# Fitting a nanobody to an HPt domain

An isoleucine on one of the target's helices sits amid the binding site, where both CDR1 and CDR2 of the starting nanobody rest against it. The target is an HPt domain-containing protein from Alphaproteobacteria.

Target sequence: MKVRLSLNQRYGVYLENDPMPHHPSPIDHTHLDNFTGGDKALQDEVIDIFIKNAPNYFAALETSSPQDWRTALHRLKGAARSIGAKPLALLAQTAEKAEPKDYEAHRCALRQEIARLKSTIAR

Starting nanobody: QVQLVESGGGLVQVGGSLRLSCVVSGSSGPLLILGWYRQAPGKRREMVADINLFGLEDYAGSVKGRFTISRDNAKKTSYLQMNNVKPEDTGVYYCRLRIGRDYWGQGTQVTVSS

Predicted starting complex, target first:
Amino acid sequence: MKVRLSLNQRYGVYLENDPMPHHPSPIDHTHLDNFTGGDKALQDEVIDIFIKNAPNYFAALETSSPQDWRTALHRLKGAARSIGAKPLALLAQTAEKAEPKDYEAHRCALRQEIARLKSTIAR
Amino acid sequence: QVQLVESGGGLVQVGGSLRLSCVVSGSSGPLLILGWYRQAPGKRREMVADINLFGLEDYAGSVKGRFTISRDNAKKTSYLQMNNVKPEDTGVYYCRLRIGRDYWGQGTQVTVSS
């Protein structure tokens, strides 16, 4: 599934000025503001560091070990919660309990959500 | 006023272990990157280890497998566990905080004796 959400805002995906229902923001900005004391430059650095870490989270998820899988997702969940990335944290929480046969589907969902978070920041 | 205070330095025998601590005070918000640098006599200050807010660790090649960095966000503290120390590990160890800019501690001496 492509990570860009652009065309079908009027059919359940979101476009600028489209009155369609909104997906939750990738980042709870009230939470992020509280975490950083309202410092916008610090917010940017926190997000940049989180995004820089993303490849390492996915490298750790390239495993068949349930213990390593759970450990990696527990770390991702905690990091996502700390910055207010609540949709990502929920996906990580759900994936934490998955069976090995479902790991690839969860990697896909996590990649899509991180891409959505990245596209929001790039603005 | 941001302050970084190192402790735990001293004399250690080759092959031994030592644990350094760095307490950060006066900073508001999260401590983005905590690190340890060292400077041997006659050499430039060099990176030893970093740990970012999210727990990602990075190490100089010369210390990989021997040193471990960690952090306790509640105590605003970073730790450097030095195992199997070598004579080349001798130097002054500095705590570093990067949050938009760099802040440095005063340094703590580590001396590895044979």

Every structure and outcome here is computed, and none has been measured. Numbering runs sequentially along each chain and follows no antibody scheme. Each candidate makes mutations in the current lead, the best nanobody so far.

## Candidate 1

Problem: What happens when the starting nanobody changes G to N at position 55, in CDR2?

Solution: The modelled interaction gets weaker, and the mutation is dropped. Binder G55 only grazes target R75, and the variant cannot be placed confidently, so contacts do not explain the loss. The loop may need glycine's backbone freedom.

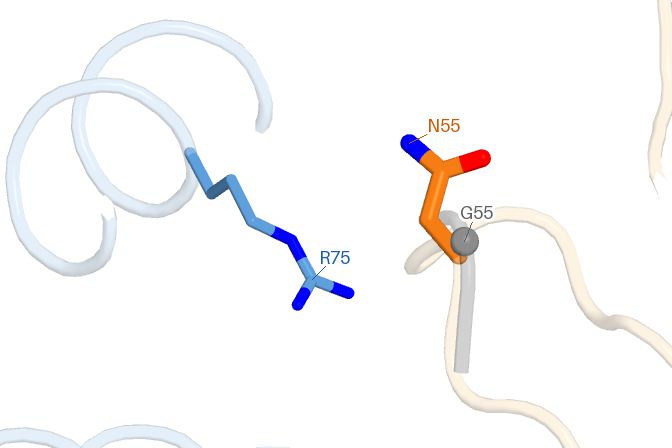
G to N at position 55, overlaid on the earlier pose near target R75, with the old side chain gray, the new one orange and the target's residues blue. Here and below, any dashes link polar atoms that lie close in one sampled model; some don't hold up in repeat predictions, and the text doesn't count them.

## Candidate 2

Problem: How do N to K at position 52, F to H at position 54 and G to S at position 100 fare together?

Solution: They are predicted to be very damaging and are discarded. In the current lead, N52 hydrogen-bonds to target N53, F54 nestles among target I49, F50, A79 and I83, and the G100 backbone hydrogen-bonds to target E45. No reliable pose emerges afterward. Polar histidine may suit that hydrophobic pocket poorly, but its effect is not isolated.

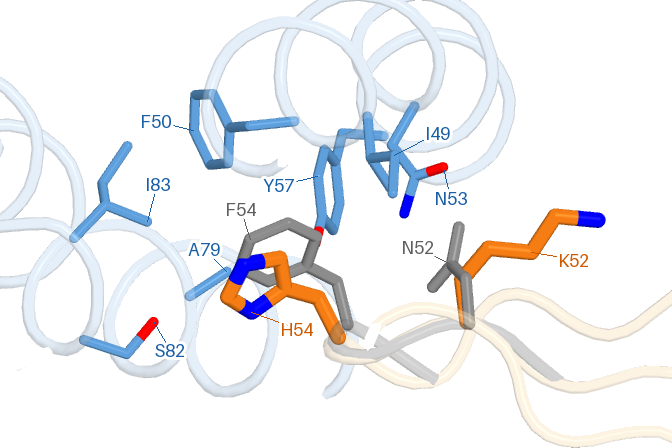
F to H at position 54 and N to K at position 52, overlaid on the earlier pose near target I49, F50 and N53.

## Candidate 3

Problem: What follows from N to G at position 52, G to N at position 55 and I to F at position 99?

Solution: This candidate is less likely to bind, by the model, so the current lead stays. Glycine removes the side chain that meets target I49 and N53, while the replaced I99 only brushes target L42 and E45. The new pose is uncertain, and the blame cannot be divided.

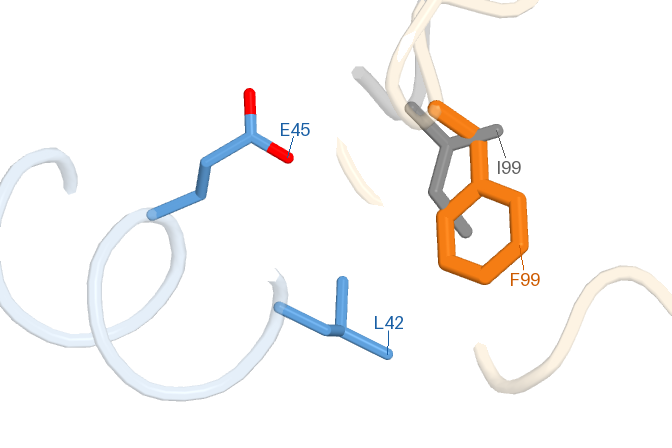
I to F at position 99, overlaid on the earlier pose beside target L42 and E45.

## Candidate 4

Problem: F to L at position 54 keeps this CDR2 residue hydrophobic. What is the effect?

Solution: The modelled interaction gets much weaker, and F54 stays. The variant has no dependable pose, but the smaller leucine plausibly underfills the pocket formed by target I49, F50, A79 and I83.

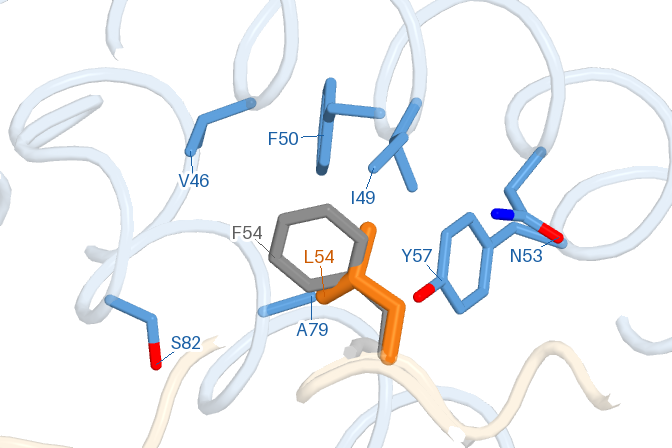
F to L at position 54, with target I49, F50 and A79.

## Candidate 5

Problem: What comes of L to F at position 32, L to F at position 53 and G to L at position 100?

Solution: The set is predicted to be severely damaging and is rejected. Binder L32 originally lies against target L42, E45 and I49, L53 against target F35 and V46, and G100 beside target E45. Enlarging them all may crowd the interface, though there is no trustworthy pose to confirm it.

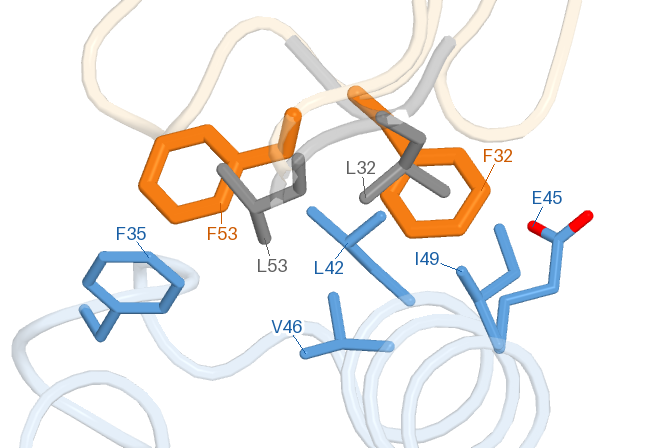
L to F at positions 32 and 53, with target F35, L42, E45, V46 and I49.

## Candidate 6

Problem: F to Y at position 54 adds a hydroxyl to the ring. How does the model respond?

Solution: It finds the nanobody less likely to bind, so F54 remains. The variant's placement is unresolved. A likely cost is burying a polar group among the nonpolar target residues around the ring.

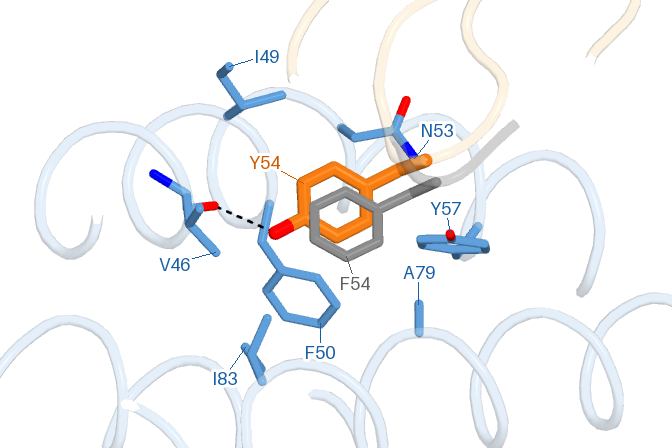
F to Y at position 54, with target I49, F50, A79 and I83.

## Candidate 7

Problem: What does L to F at position 56, in CDR2, do?

Solution: The modelled interaction gets stronger, and this becomes the current lead. Leucine reaches only target N53, whereas phenylalanine also meets target N56, Y57 and R75. A broad ring probably suits the flat faces of these side chains. Elsewhere, binder P30 gains contact with target T36, and binder L53 with target I49.

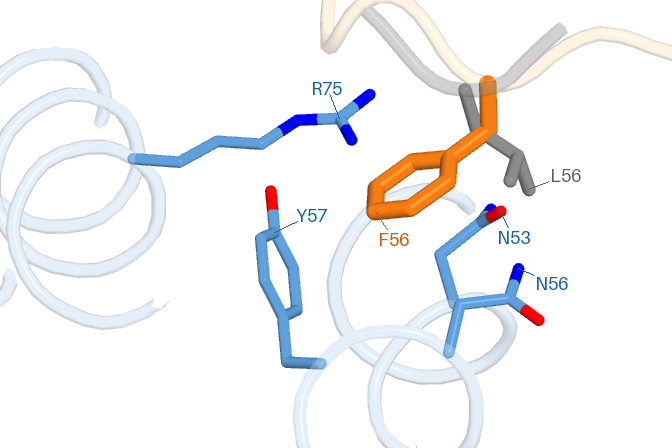
L to F at position 56, with target N53, N56, Y57 and R75.

## Candidate 8

Problem: With binder F56 in place, how does F to L at position 54 fare?

Solution: It is predicted to be damaging and is not kept. Leucine still touches target I49, F50 and A79, but loses I83 and a backbone hydrogen bond that F54 makes to target R75 in the current lead. This supports the idea that the pocket needs phenylalanine's reach.

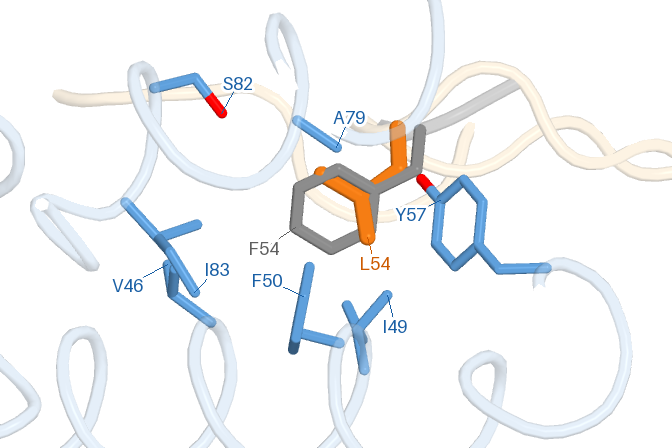
F to L at position 54, with target I49, F50, A79 and I83.

## Candidate 9

Problem: What is the result of R to G at position 98, in CDR3?

Solution: By the model, binding becomes far less likely, and R98 stays. Arginine forms a salt bridge with target E45, which glycine cannot do, and the variant has no convincing pose. Losing the charge, loosening the loop or both could be responsible.

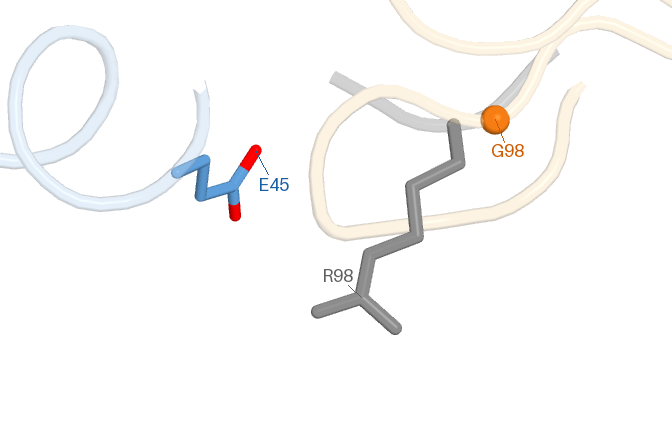
R to G at position 98, with target E45.

## Candidate 10

Problem: How does the neighbouring mutation, I to R at position 99, turn out?

Solution: It is predicted to be advantageous and joins the current lead. Isoleucine just skims target E45, while arginine lies against target L42, although binder P30 loses target T36. Arginine's long hydrocarbon stem may supply the packing, and its charge may suit the nearby glutamate.

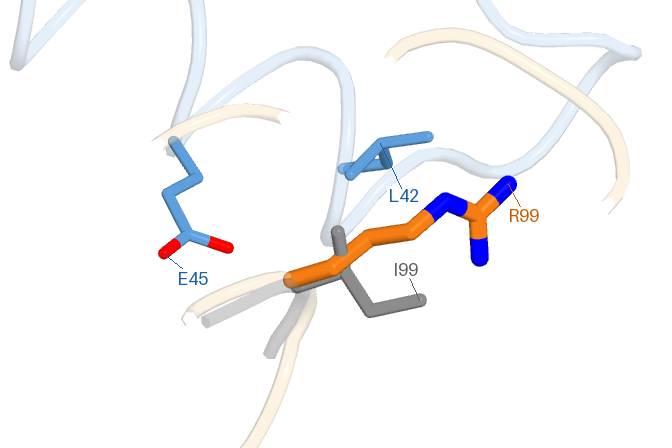
I to R at position 99, with target L42 and E45.

## Candidate 11

Problem: What happens with F to M at position 56?

Solution: The mutation is predicted to be tolerated, with no clear gain, so F56 stays. Methionine keeps target N53 and N56 but gives up Y57 and R75. Those lost contacts therefore seem dispensable, and the earlier gain here may not depend on a ring.

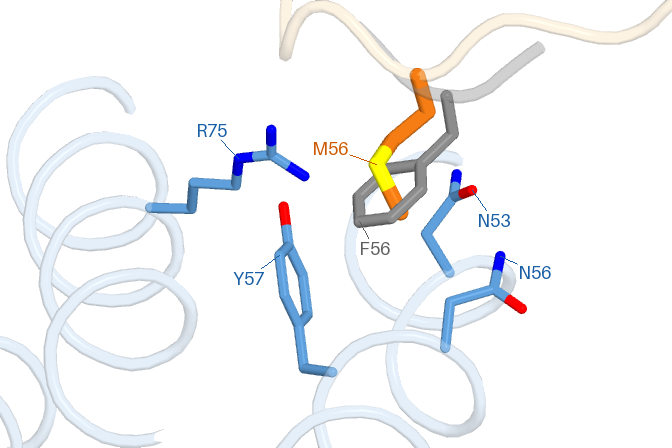
F to M at position 56, with target N53, N56, Y57 and R75.

## Candidate 12

Problem: What do F to M at position 54, G to S at position 55 and R to S at position 98 do together?

Solution: The modelled interaction gets far weaker, and none is kept. M54 holds target F50 and A79 but loses I49 and I83, and S98 gives up the salt bridge to target E45. Binder L32 and L53 also lose packing. A backbone hydrogen bond from S55 to target R75 apparently cannot compensate.

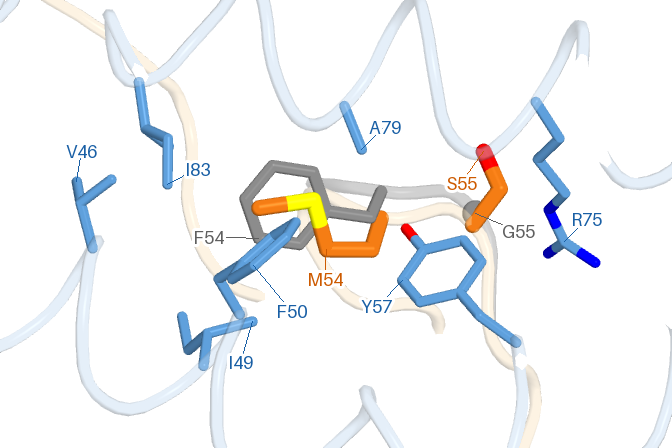
F to M at position 54 and G to S at position 55, with target I49, F50, R75, A79 and I83.

## Candidate 13

Problem: What about S to D at position 28, G to L at position 29 and D to N at position 58?

Solution: The model makes this candidate more likely to bind, and all three mutations enter the current lead. In CDR1, L29 reaches target T36 and L42, where glycine made no lasting contact. Positions 28 and 58 have no steady contact before or after. The added packing is a plausible cause, but it is not tested alone.

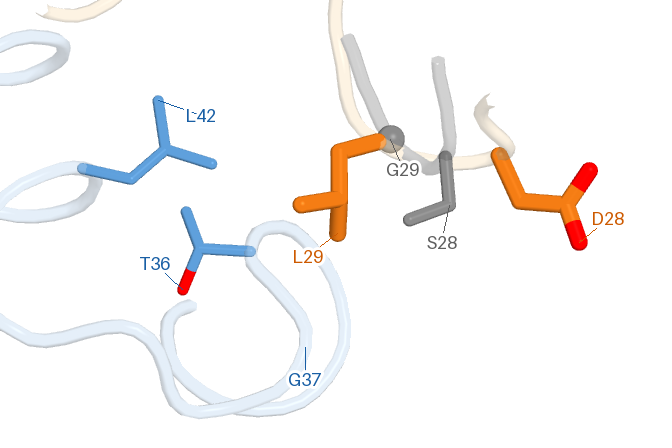
G to L at position 29 and S to D at position 28, with target T36, G37 and L42.

## Candidate 14

Problem: L to I at position 53 moves a side-chain branch. What follows?

Solution: The modelled interaction is essentially unchanged, and L53 stays. Leucine touches target F35, V46 and I49, and isoleucine only F35. A hydrophobic contact with that ring may be enough here.

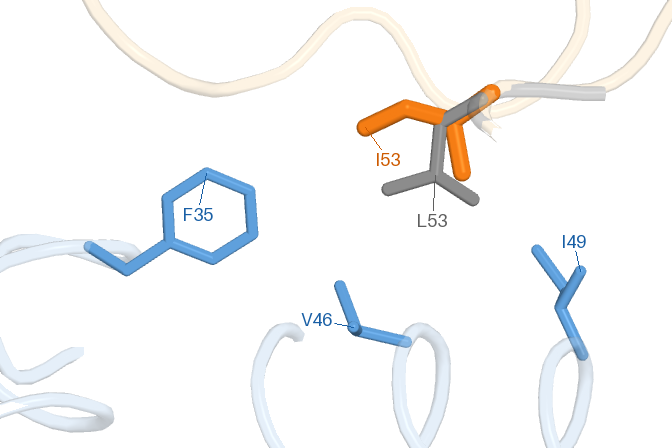
L to I at position 53, with target F35, V46 and I49.

## Candidate 15

Problem: How do P to D at position 30, G to R at position 55 and R to K at position 98 fare?

Solution: Together they are predicted to be highly damaging and are dropped. The contacts do not explain it: D30 still meets target F35, R55 keeps the backbone hydrogen bond G55 now makes to target R75, and K98 forms a salt bridge with target E45, which R98 now only grazes. Placing a charge against a nonpolar ring, or disturbing loop shape, may be costly.

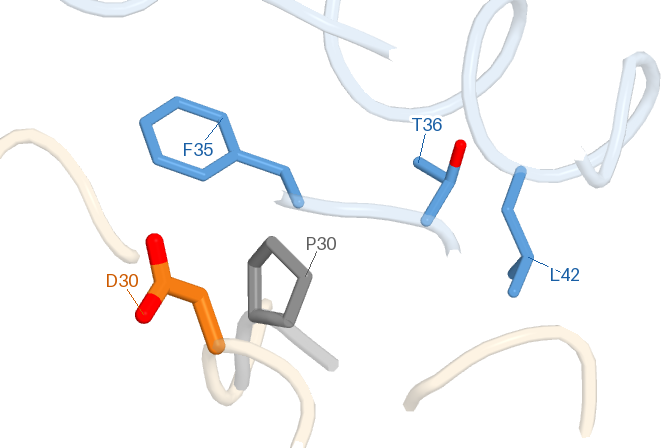
P to D at position 30, with target F35, T36 and L42.

## Candidate 16

Problem: R to K at position 99 preserves the positive charge. What is the outcome?

Solution: The modelled interaction gets weaker, so R99 remains. Arginine rests on target L42, whereas lysine makes only glancing contact with target L42 and E45. This suggests that arginine's size and shape matter beyond its charge.

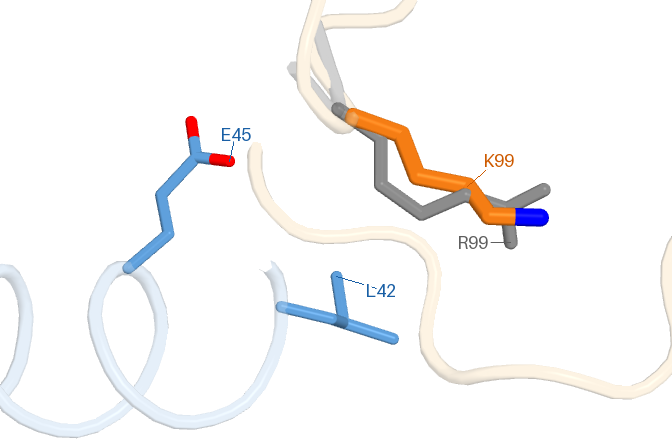
R to K at position 99, with target L42 and E45.

## Candidate 17

Problem: What results from L to V at position 29, F to Y at position 56 and G to D at position 100?

Solution: This nanobody is much less likely to bind, by the model, and the current lead stands. V29 keeps target T36 and L42, but Y56 retains only target N56, and binder L53 loses target I49. D100 loses the backbone hydrogen bond to target E45 and may repel that glutamate. No single mutation can be blamed.

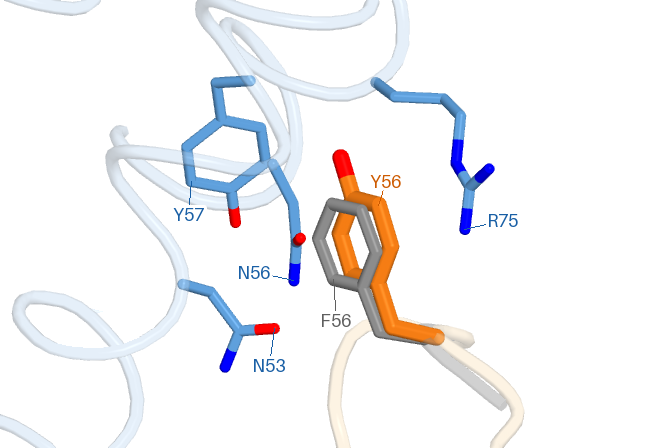
F to Y at position 56, with target N53, N56, Y57 and R75.

## What this target wants

Candidate 13 is the best overall, with a confident pose and a modelled interaction far stronger than at the start. It carries S to D at position 28, G to L at position 29, L to F at position 56, D to N at position 58 and I to R at position 99.

Final nanobody: QVQLVESGGGLVQVGGSLRLSCVVSGSDLPLLILGWYRQAPGKRREMVADINLFGFENYAGSVKGRFTISRDNAKKTSYLQMNNVKPEDTGVYYCRLRRGRDYWGQGTQVTVSS

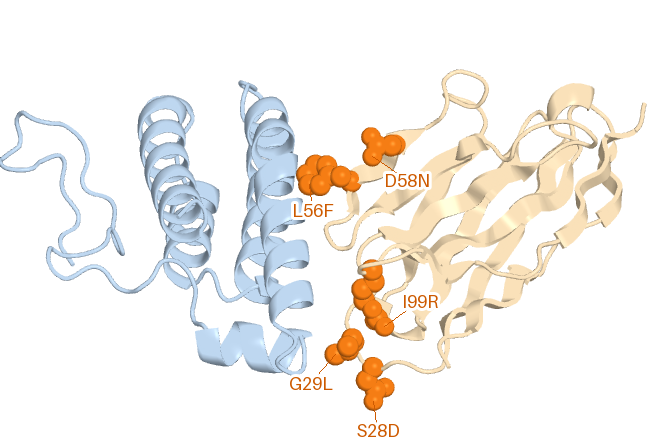
The whole final complex, with the target pale blue, the binder pale orange and side chains that differ from the start as orange spheres.

The predictions favor a hydrophobic centre around target I49, covered by binder L32, I33, L53 and F54, with binder N52 hydrogen-bonding to target N53. Position 54 prefers phenylalanine over both leucine and tyrosine. Position 53 accepts leucine or isoleucine, and position 56 does well with phenylalanine or methionine.

Toward target F35, T36 and L42, the favored design places nonpolar L29 and P30. Near target L42 and E45, the predictions prefer arginine at binder positions 98 and 99. The glycines at positions 55 and 100 make backbone hydrogen bonds and appear best left alone, although position 100 is changed only alongside others.

The predictions argue against shrinking F54 or making it polar, removing the R98 side chain, and replacing R99 with lysine. More tentatively, because the evidence comes from combined mutations, they disfavor extra bulk at positions 32 and 53 and acidic residues facing target F35 or E45.